# Fitting a minibinder to a DHHA1 domain

Exposed hydrophobic side chains, charged groups and bare backbone lie close together at this site on a DHHA1 domain-containing protein from Nitrososphaera. A binder has to cover the greasy patches without stranding the polar groups between them. Every structure and outcome here is a computer prediction, untested by experiment.

Target sequence: STTRKVRAEGESAFKKLKALSRERLQSIAPAAGGNIKVYSGAFSGLADEALQEFAGAKIAEPGIIVVLANAAGADSAYFILARSEAIDLDCNKVFREAAGTNGRGGGKPHFVTGMVKKEKAEEIIRKISGDVLRLT

Starting binder, 69 residues: MTLYEKFAKAYEELFFAGADRETIRAALQEFIDEAEASGKYSEELIELLREYNRKGPGSNTAKIRLLSQ

Here is the predicted structure of the unmutated complex.
Amino acid sequence: STTRKVRAEGESAFKKLKALSRERLQSIAPAAGGNIKVYSGAFSGLADEALQEFAGAKIAEPGIIVVLANAAGADSAYFILARSEAIDLDCNKVFREAAGTNGRGGGKPHFVTGMVKKEKAEEIIRKISGDVLRLT
Amino acid sequence: MTLYEKFAKAYEELFFAGADRETIRAALQEFIDEAEASGKYSEELIELLREYNRKGPGSNTAKIRLLSQ
Repeated sequence: STTRKVRAEGESAFKKLKALSRERLQSIAPAAGGNIKVYSGAFSGLADEALQEFAGAKIAEPGIIVVLANAAGADSAYFILARSEAIDLDCNKVFREAAGTNGRGGGKPHFVTGMVKKEKAEEIIRKISGDVLRLT
Repeated sequence: MTLYEKFAKAYEELFFAGADRETIRAALQEFIDEAEASGKYSEELIELLREYNRKGPGSNTAKIRLLSQ
């Protein structure tokens, strides 16, 4: 009984955290330049899973770039840089150039994840956002 | 420090030092095996950490964090 109750409460807590995370991410006001919108933000304590979900859903629309960081307890922040399929941008190169020694990540040219130093997350987001908006 | 915090600190140390994936996986597998052997943690938490170690940052992080408290 106690084991099942604790397990059920843990599953409920995760679902609640994920729902709150979705709500927070949905409040992002994108920056627009030309044909591109950039959804960006540095967060704390959200569910990383919700960031992945948000980025995946957003880039299904054309002209979208998503740049997110989420600090969750350690000295690092989970990081996502993603773009719509049609945008001609290698997210690996963009991330590497912006993060330098303050981050490490990889993935597909349209969807990169990794970790950045927590104290550098906002700086990295600003650089990437600025760089991609100038391409328009 | 919670189990998650210990795991994350160890993982991050190697990750930012540039260690390759196999080196990180092996070192943190040893960490996870010791945690399992202690008998102090649920099988679910252990399995989630193994999945994180296999897949990398962002995998199950919220669940791991909540279960480690």

Each step makes changes to the reference, the best design so far, and is judged against it. The changes come in pairs, so their individual effects are uncertain.

## Helix 4 and the surface around target D48

Step 1 is A8L+A62L. Binder A8, in helix 1, grazes target A74, while A62, in helix 4, rests on target F14 and A47. Predicted binding moves sharply downward. No reliable pose emerges, so any explanation is tentative, but leucine may be too bulky where alanine sits against the target.

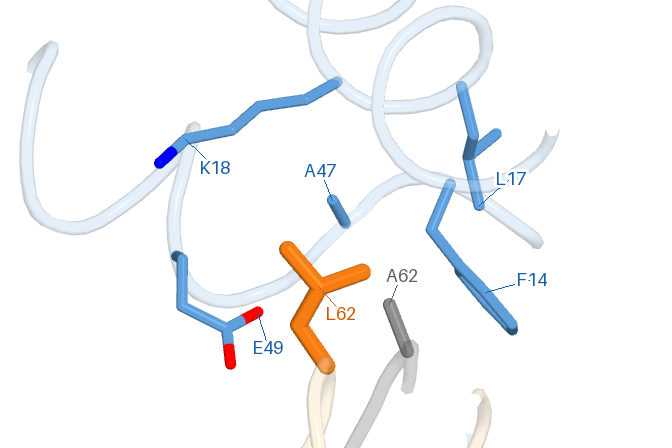
A62L beside target F14, L17 and A47, with the old side chain gray, the new one orange and target residues blue. Each close-up shows one of several predicted models, with close polar atoms joined by dashes; some don't hold up in repeat predictions, and the text doesn't count them.

Step 2 is Y11F+T61I. Binder Y11, in helix 1, lies on target M115. T61, in helix 4, packs against target D48 and hydrogen-bonds to it, while its backbone bonds to target E49. The variant greatly reduces modelled binding, and its placement is uncertain. Both changes remove a hydroxyl, and isoleucine may leave the D48 carboxylate without a partner.

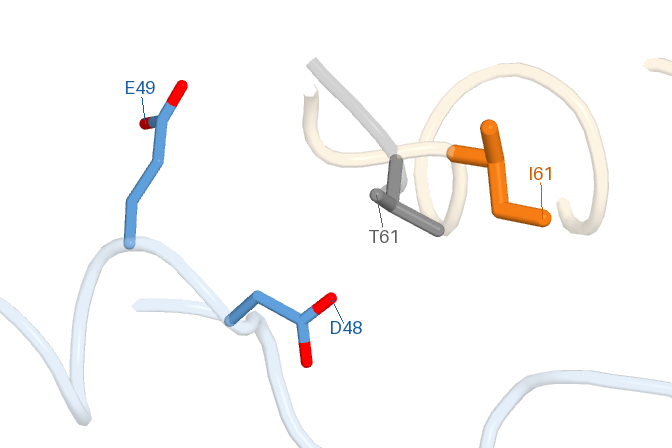
T61I beside target D48 and E49.

Step 3, G18Y+T61H, replaces a loop glycine that brushes target R104 and the same threonine at target D48. This binder is expected to bind less tightly than the reference. Y18 packs on R104 and bonds to the target G103 backbone, while H61 keeps a bond to D48 and reaches target A72. However, binder R65 trades its backbone partner, target G45, for A72, and binder L66 leaves target A13. The larger residues may shift helix 4.

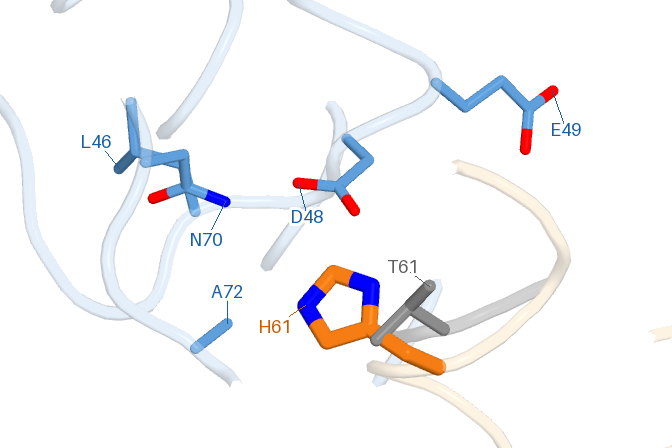
T61H among target L46, D48, E49 and A72.

Step 4, A62Q+L66I, alters two helix 4 residues that share target F14, with A62 also touching target A47 and L66 touching target A13. Computationally, it compares very unfavorably with the reference. Q62 adds contacts with target L17 and L46, including a backbone hydrogen bond, and I66 moves from A13 to target G10. Binder T61 stops packing on target D48, and R65 loses target G45. New contacts apparently come at the expense of established ones.

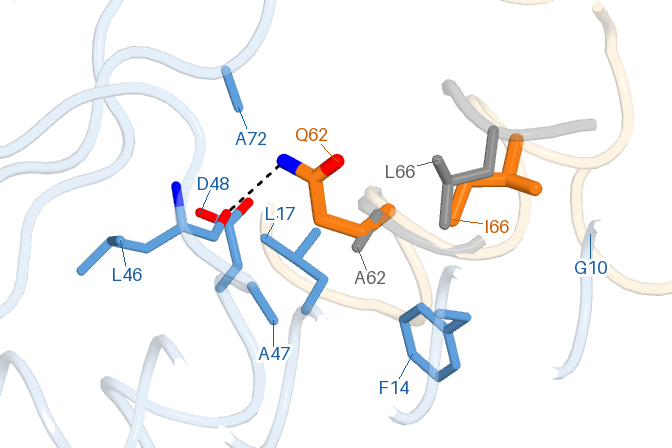
A62Q+L66I near target G10, F14, L17, L46 and A47.

## The aromatic residues and their surroundings

Step 5 is Y11F+F16I. Binder Y11 touches target M115, and F16, at the end of helix 1, spreads over target S76, M115, V116 and K117. With these changes, the binder is predicted to hold far more loosely. It has no dependable pose. Branched isoleucine may be a poor substitute for a flat ring, though the missing tyrosine hydroxyl could also matter.

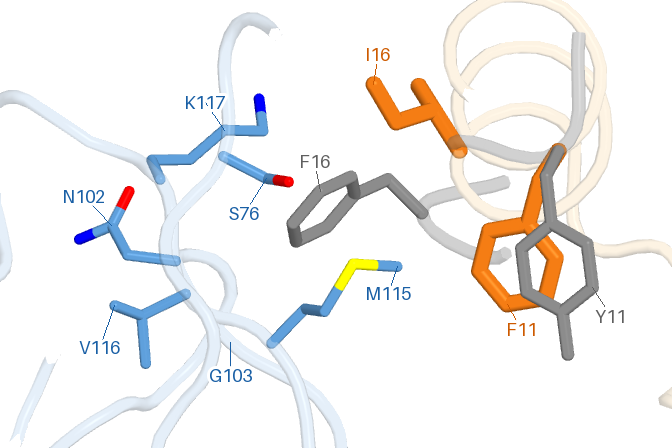
F16I and Y11F laid onto the earlier pose, near target S76, M115, V116 and K117.

Step 6, F16N+R65K, changes that same ring and the helix 4 arginine, which bonds to the backbone of target G45 and L46 and packs on target A72. Predicted affinity is greatly reduced, with no trustworthy pose. Asparagine offers little hydrophobic surface, and lysine lacks arginine's broad array of hydrogen-bond donors, so either could be responsible.

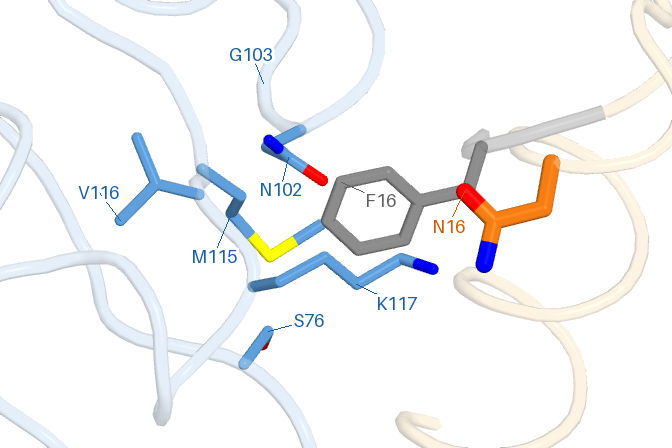
F16N laid onto the earlier pose, near target S76, M115, V116 and K117.

Step 7 is R21M+K63R. Binder R21, in helix 2, has no steady target contact, and K63, in helix 4, lies against target F14. The direction of predicted binding is upward, and this design becomes the reference. M21 just reaches target R104, while R63 still packs on F14. These contacts explain little. Removing a positive charge near R104 might help, as might laying a flat guanidinium group against an aromatic ring.

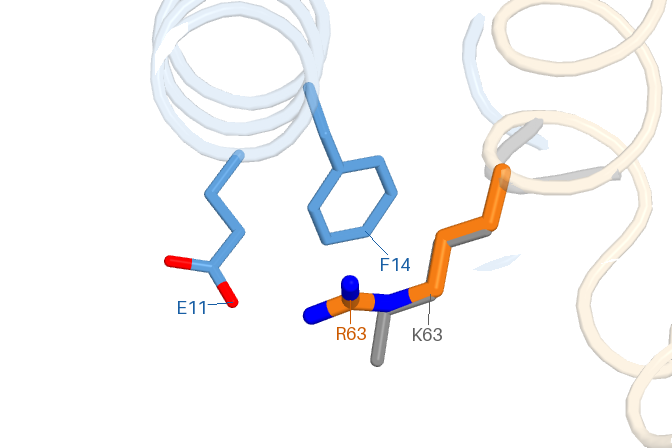
K63R beside target E11 and F14.

Step 8, F16Y+L66H, alters the binder ring lying across target M115 to K117 and the leucine on target A13 and F14. It weakens modelled binding severely and yields no convincing pose. Both changes put polar atoms into hydrophobic contacts, where shedding water may cost more than it returns.

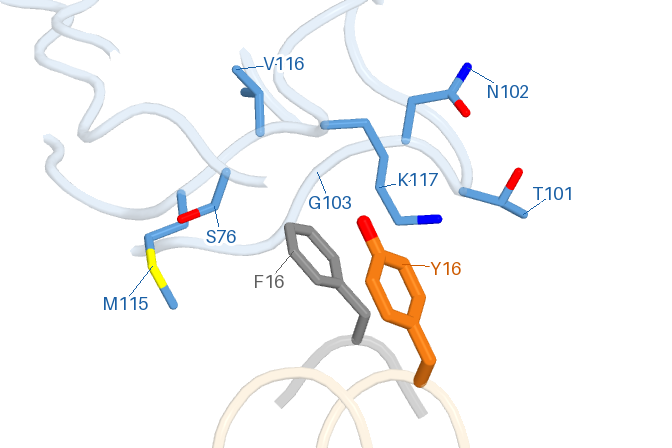
F16Y laid onto the earlier pose, near target N102, M115, V116 and K117.

Step 9 is K9L+F15M, both in helix 1. Binder K9 skims target A74, while F15 packs on target R104 and M115 and bonds to R104 through its backbone. This binder is expected to bind much less tightly, and its position is unresolved. Methionine can make the same backbone bond, so the lost ring is a likelier cause, although K9L cannot be excluded.

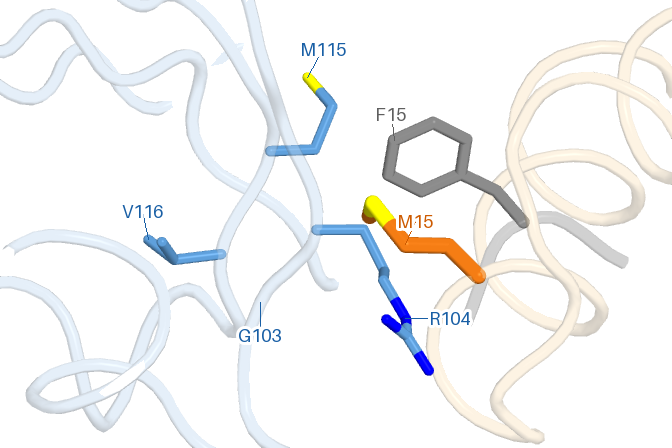
F15M beside target R104, M115 and V116.

Step 10 is Y52F+G58Q. Binder Y52, in helix 3, lightly touches target M115, and the backbone of G58, in the following loop, bonds to target Q52. In the computation it falls far behind the reference, without a credible pose. Glycine permits backbone shapes that other residues resist, and this loop may need one.

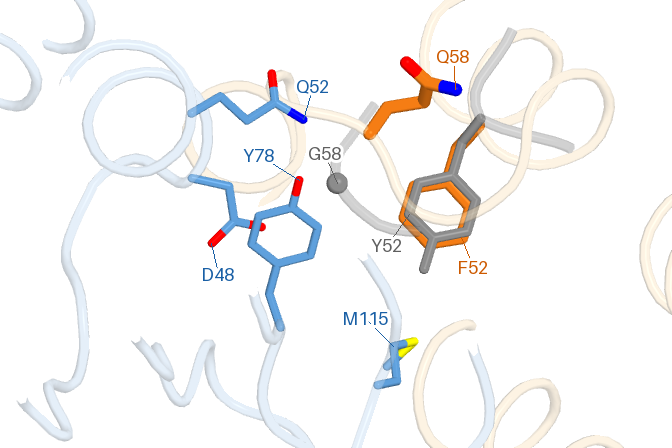
G58Q+Y52F near target D48, Q52, Y78 and M115.

## Helix 4 between target F14 and the G45 loop

Step 11, T61F+A62Q, replaces the binder threonine bonded to target D48 and the alanine on target F14 and A47. The resulting binder is predicted to attach far more loosely. F61 finds no steady contact, although Q62 bonds to D48 and the target L46 backbone. Binder P57 leaves target Y78 and M115, and G58 loses target Q52. A new salt bridge from binder K9 to target D75 apparently cannot offset the disturbed loop.

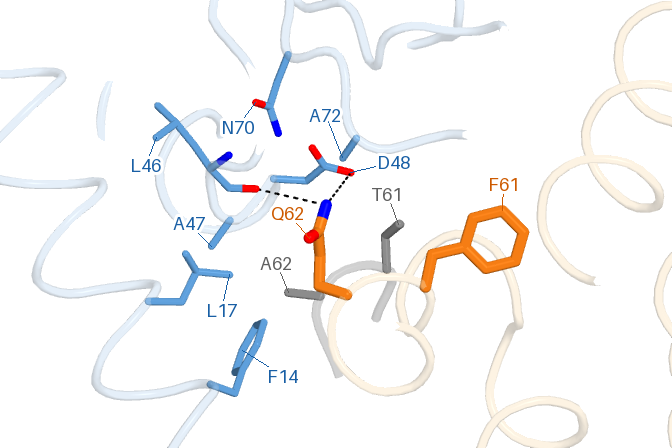
T61F+A62Q near target F14, L46, A47 and D48.

Step 12 is G18D+R63F. Binder G18 sits at the edge of target R104, and R63 rests on target F14. Modelled affinity drops steeply. D18 forms a salt bridge with R104, binder E44 forms one with target R7, and F63 covers target G10, E11 and F14. Yet binder R65 loses its bonds to target G45 and L46, and T61 stops packing on target D48. Attractive charge pairs seem unable to compensate for a poorly seated helix 4.

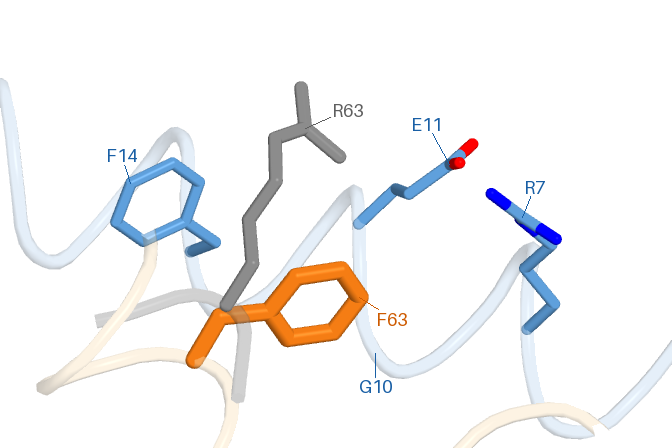
R63F beside target R7, G10, E11 and F14.

Step 13 is I24L+R65K. Binder I24, in helix 2, grazes target R104, and R65 holds the backbone of target G45 and L46. Predicted binding goes down. L24 has no steady contact, and K65 merely brushes target A72, with the backbone bonds gone. Since I24 contributes so little contact, the arginine is probably the greater loss, showing that equal charge need not mean equal hydrogen bonding.

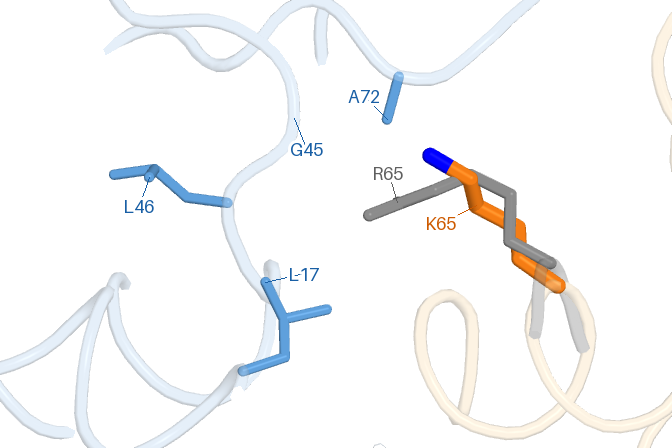
R65K near target G45, L46 and A72.

## The rim near target M115 and E11

Step 14, A8M+E44T, changes two marginal contacts, binder A8 with target A74 and binder E44, in helix 3, with target R7. The variant improves predicted binding and becomes the reference. M8 packs on target G73 and M115, while T44 still only grazes R7. Binder R63 gains a salt bridge to target E11. Binder E12 shifts from target A74 and M115 toward D75, and T61 packs less on target D48. Flexible methionine plausibly fills spare room, and removing a negative charge near E11 may also help.

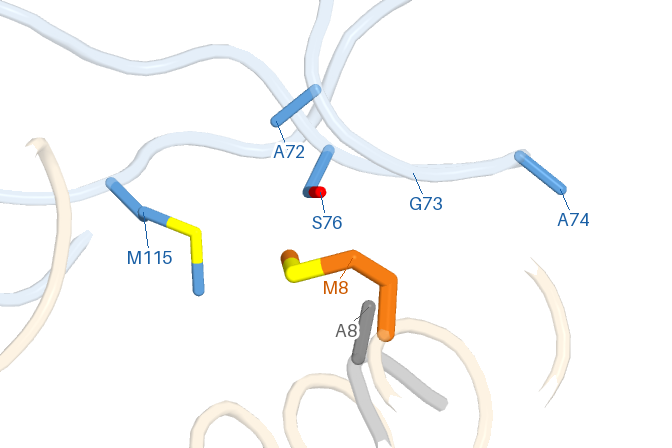
A8M among target G73, A74, S76 and M115.

Step 15 is A62E+R63F. Binder A62 lies on target F14 and A47, and R63 now engages both target F14 and E11. This binder is expected to bind far less tightly. E62 moves to target L17 and G45, and F63 touches target G10 and F14 but cannot form the salt bridge. Binder T61 loses its bond to target D48, R65 loses G45, and M8 leaves target M115. A larger, charged residue at 62 probably fits poorly in this snug spot.

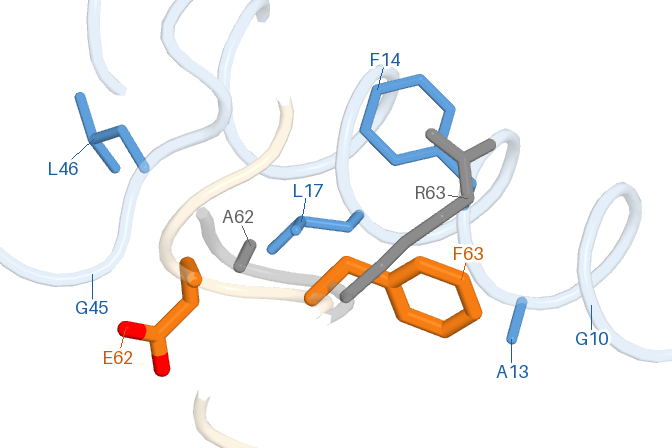
A62E+R63F near target G10, F14, L17 and G45, with the old binder laid onto the new pose.

Step 16 is Y11F+P57K. Both binder residues touch target M115, and P57, in the loop before helix 4, also packs on target Y78. Computationally, the variant fares much worse than the reference. F11 stays on M115, but K57 makes no steady contact, binder G58 loses target Q52, and M8 loses target G73 and M115. Proline's compact, rigid ring may organize this region. Still, every variant containing Y11F does badly, so the hydroxyl may matter too.

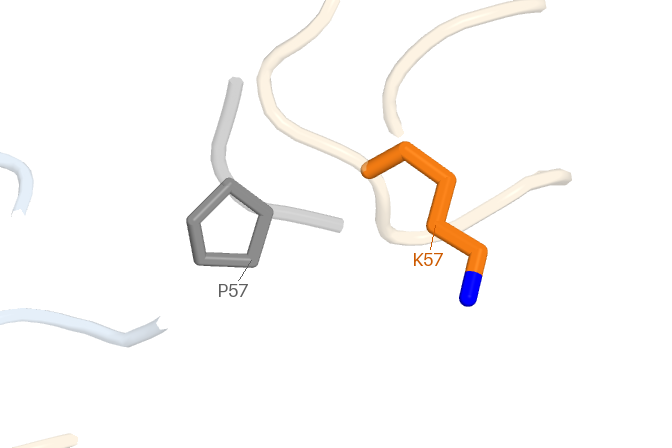
P57K with the old binder laid onto the new pose and no target residue close enough to draw.

Step 17 is R63H+L66A. Binder R63 contacts target E11 and F14, and L66 covers target A13, F14 and L17. The altered binder is predicted to hold much more loosely. H63 touches target G10 and F14 without the salt bridge, and A66 retains only A13. Binder M8 and Y11 leave target M115, and R65 loses target G45, despite a new salt bridge from binder E47 to target R7. The shorter side chains likely cover the F14 patch too thinly.

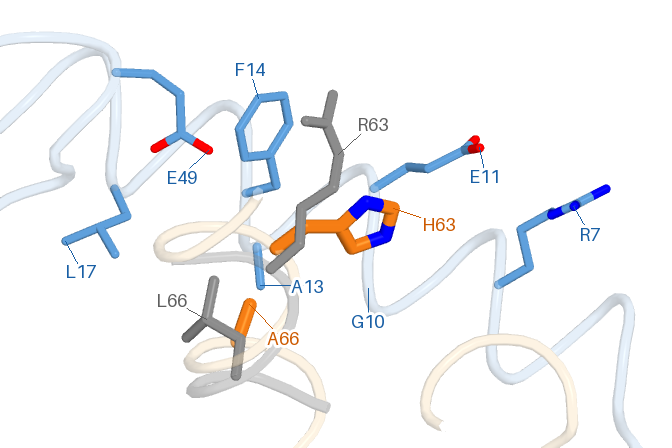
R63H+L66A near target G10, E11, A13, F14 and L17.

Step 18, M8R+T44E, replaces the binder methionine on target G73 and M115 and restores glutamate near target R7. Predicted affinity is greatly reduced. R8 bonds to target S76 but gives up methionine's packing, E44 packs on R7 close to the like-charged target E11, and binder G58 loses target Q52. Lost hydrophobic contact and charge repulsion are both plausible causes.

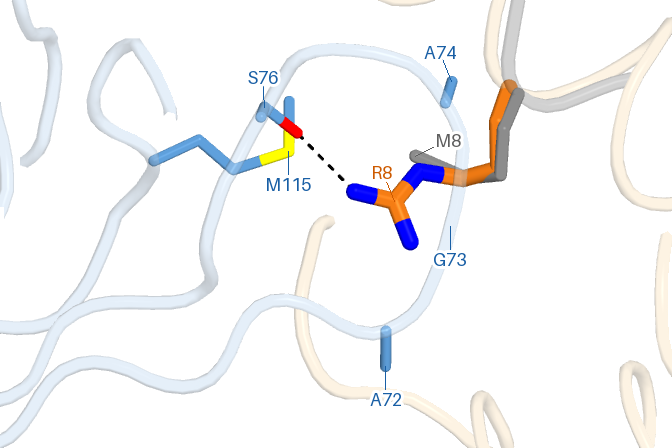
M8R among target G73, A74, S76 and M115.

## The whole interface

The best design comes from step 14 and carries A8M+R21M+E44T+K63R. Its predicted binding is far better than that of the starting binder, and its interface is modelled with confidence.

Final sequence: MTLYEKFMKAYEELFFAGADMETIRAALQEFIDEAEASGKYSETLIELLREYNRKGPGSNTARIRLLSQ

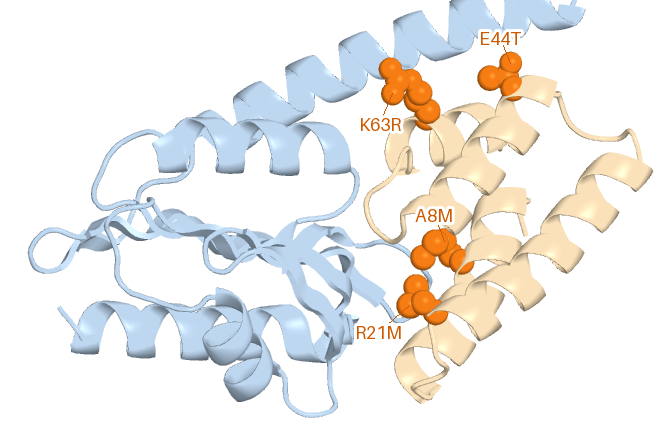
The final complex, with the target pale blue, the binder pale orange and side chains that differ from the start as orange spheres.

The predictions favor a binder that covers two hydrophobic patches. Around target M115, they favor methionine at binder position 8, tyrosine at 11, phenylalanines at 15 and 16, and proline at 57. Around target F14, they favor a small alanine at 62, arginine at 63, which also pairs with target E11, and leucine at 66.

Polar contacts appear to position these groups. Binder T61 bonds to target D48, R65 to the target G45 and L46 backbone, and the G58 backbone to target Q52. Binder Y4 and E12 hold target A72, D75 and S76, while the backbones of F15 and A19 hold target R104, though Y4, E12 and A19 are never varied. Uncharged residues at binder positions 21 and 44 accompany the predicted gains.

The predictions disfavor extra bulk at binder positions 18, 58, 61 and 62, polar replacements at 8, 16 and 66, lysine at 65, and loss of arginine at 63. Because the changes are paired, these preferences remain inferences. Across the steps, an added hydrogen bond or salt bridge seldom pays when the contacts seating helix 4 are lost.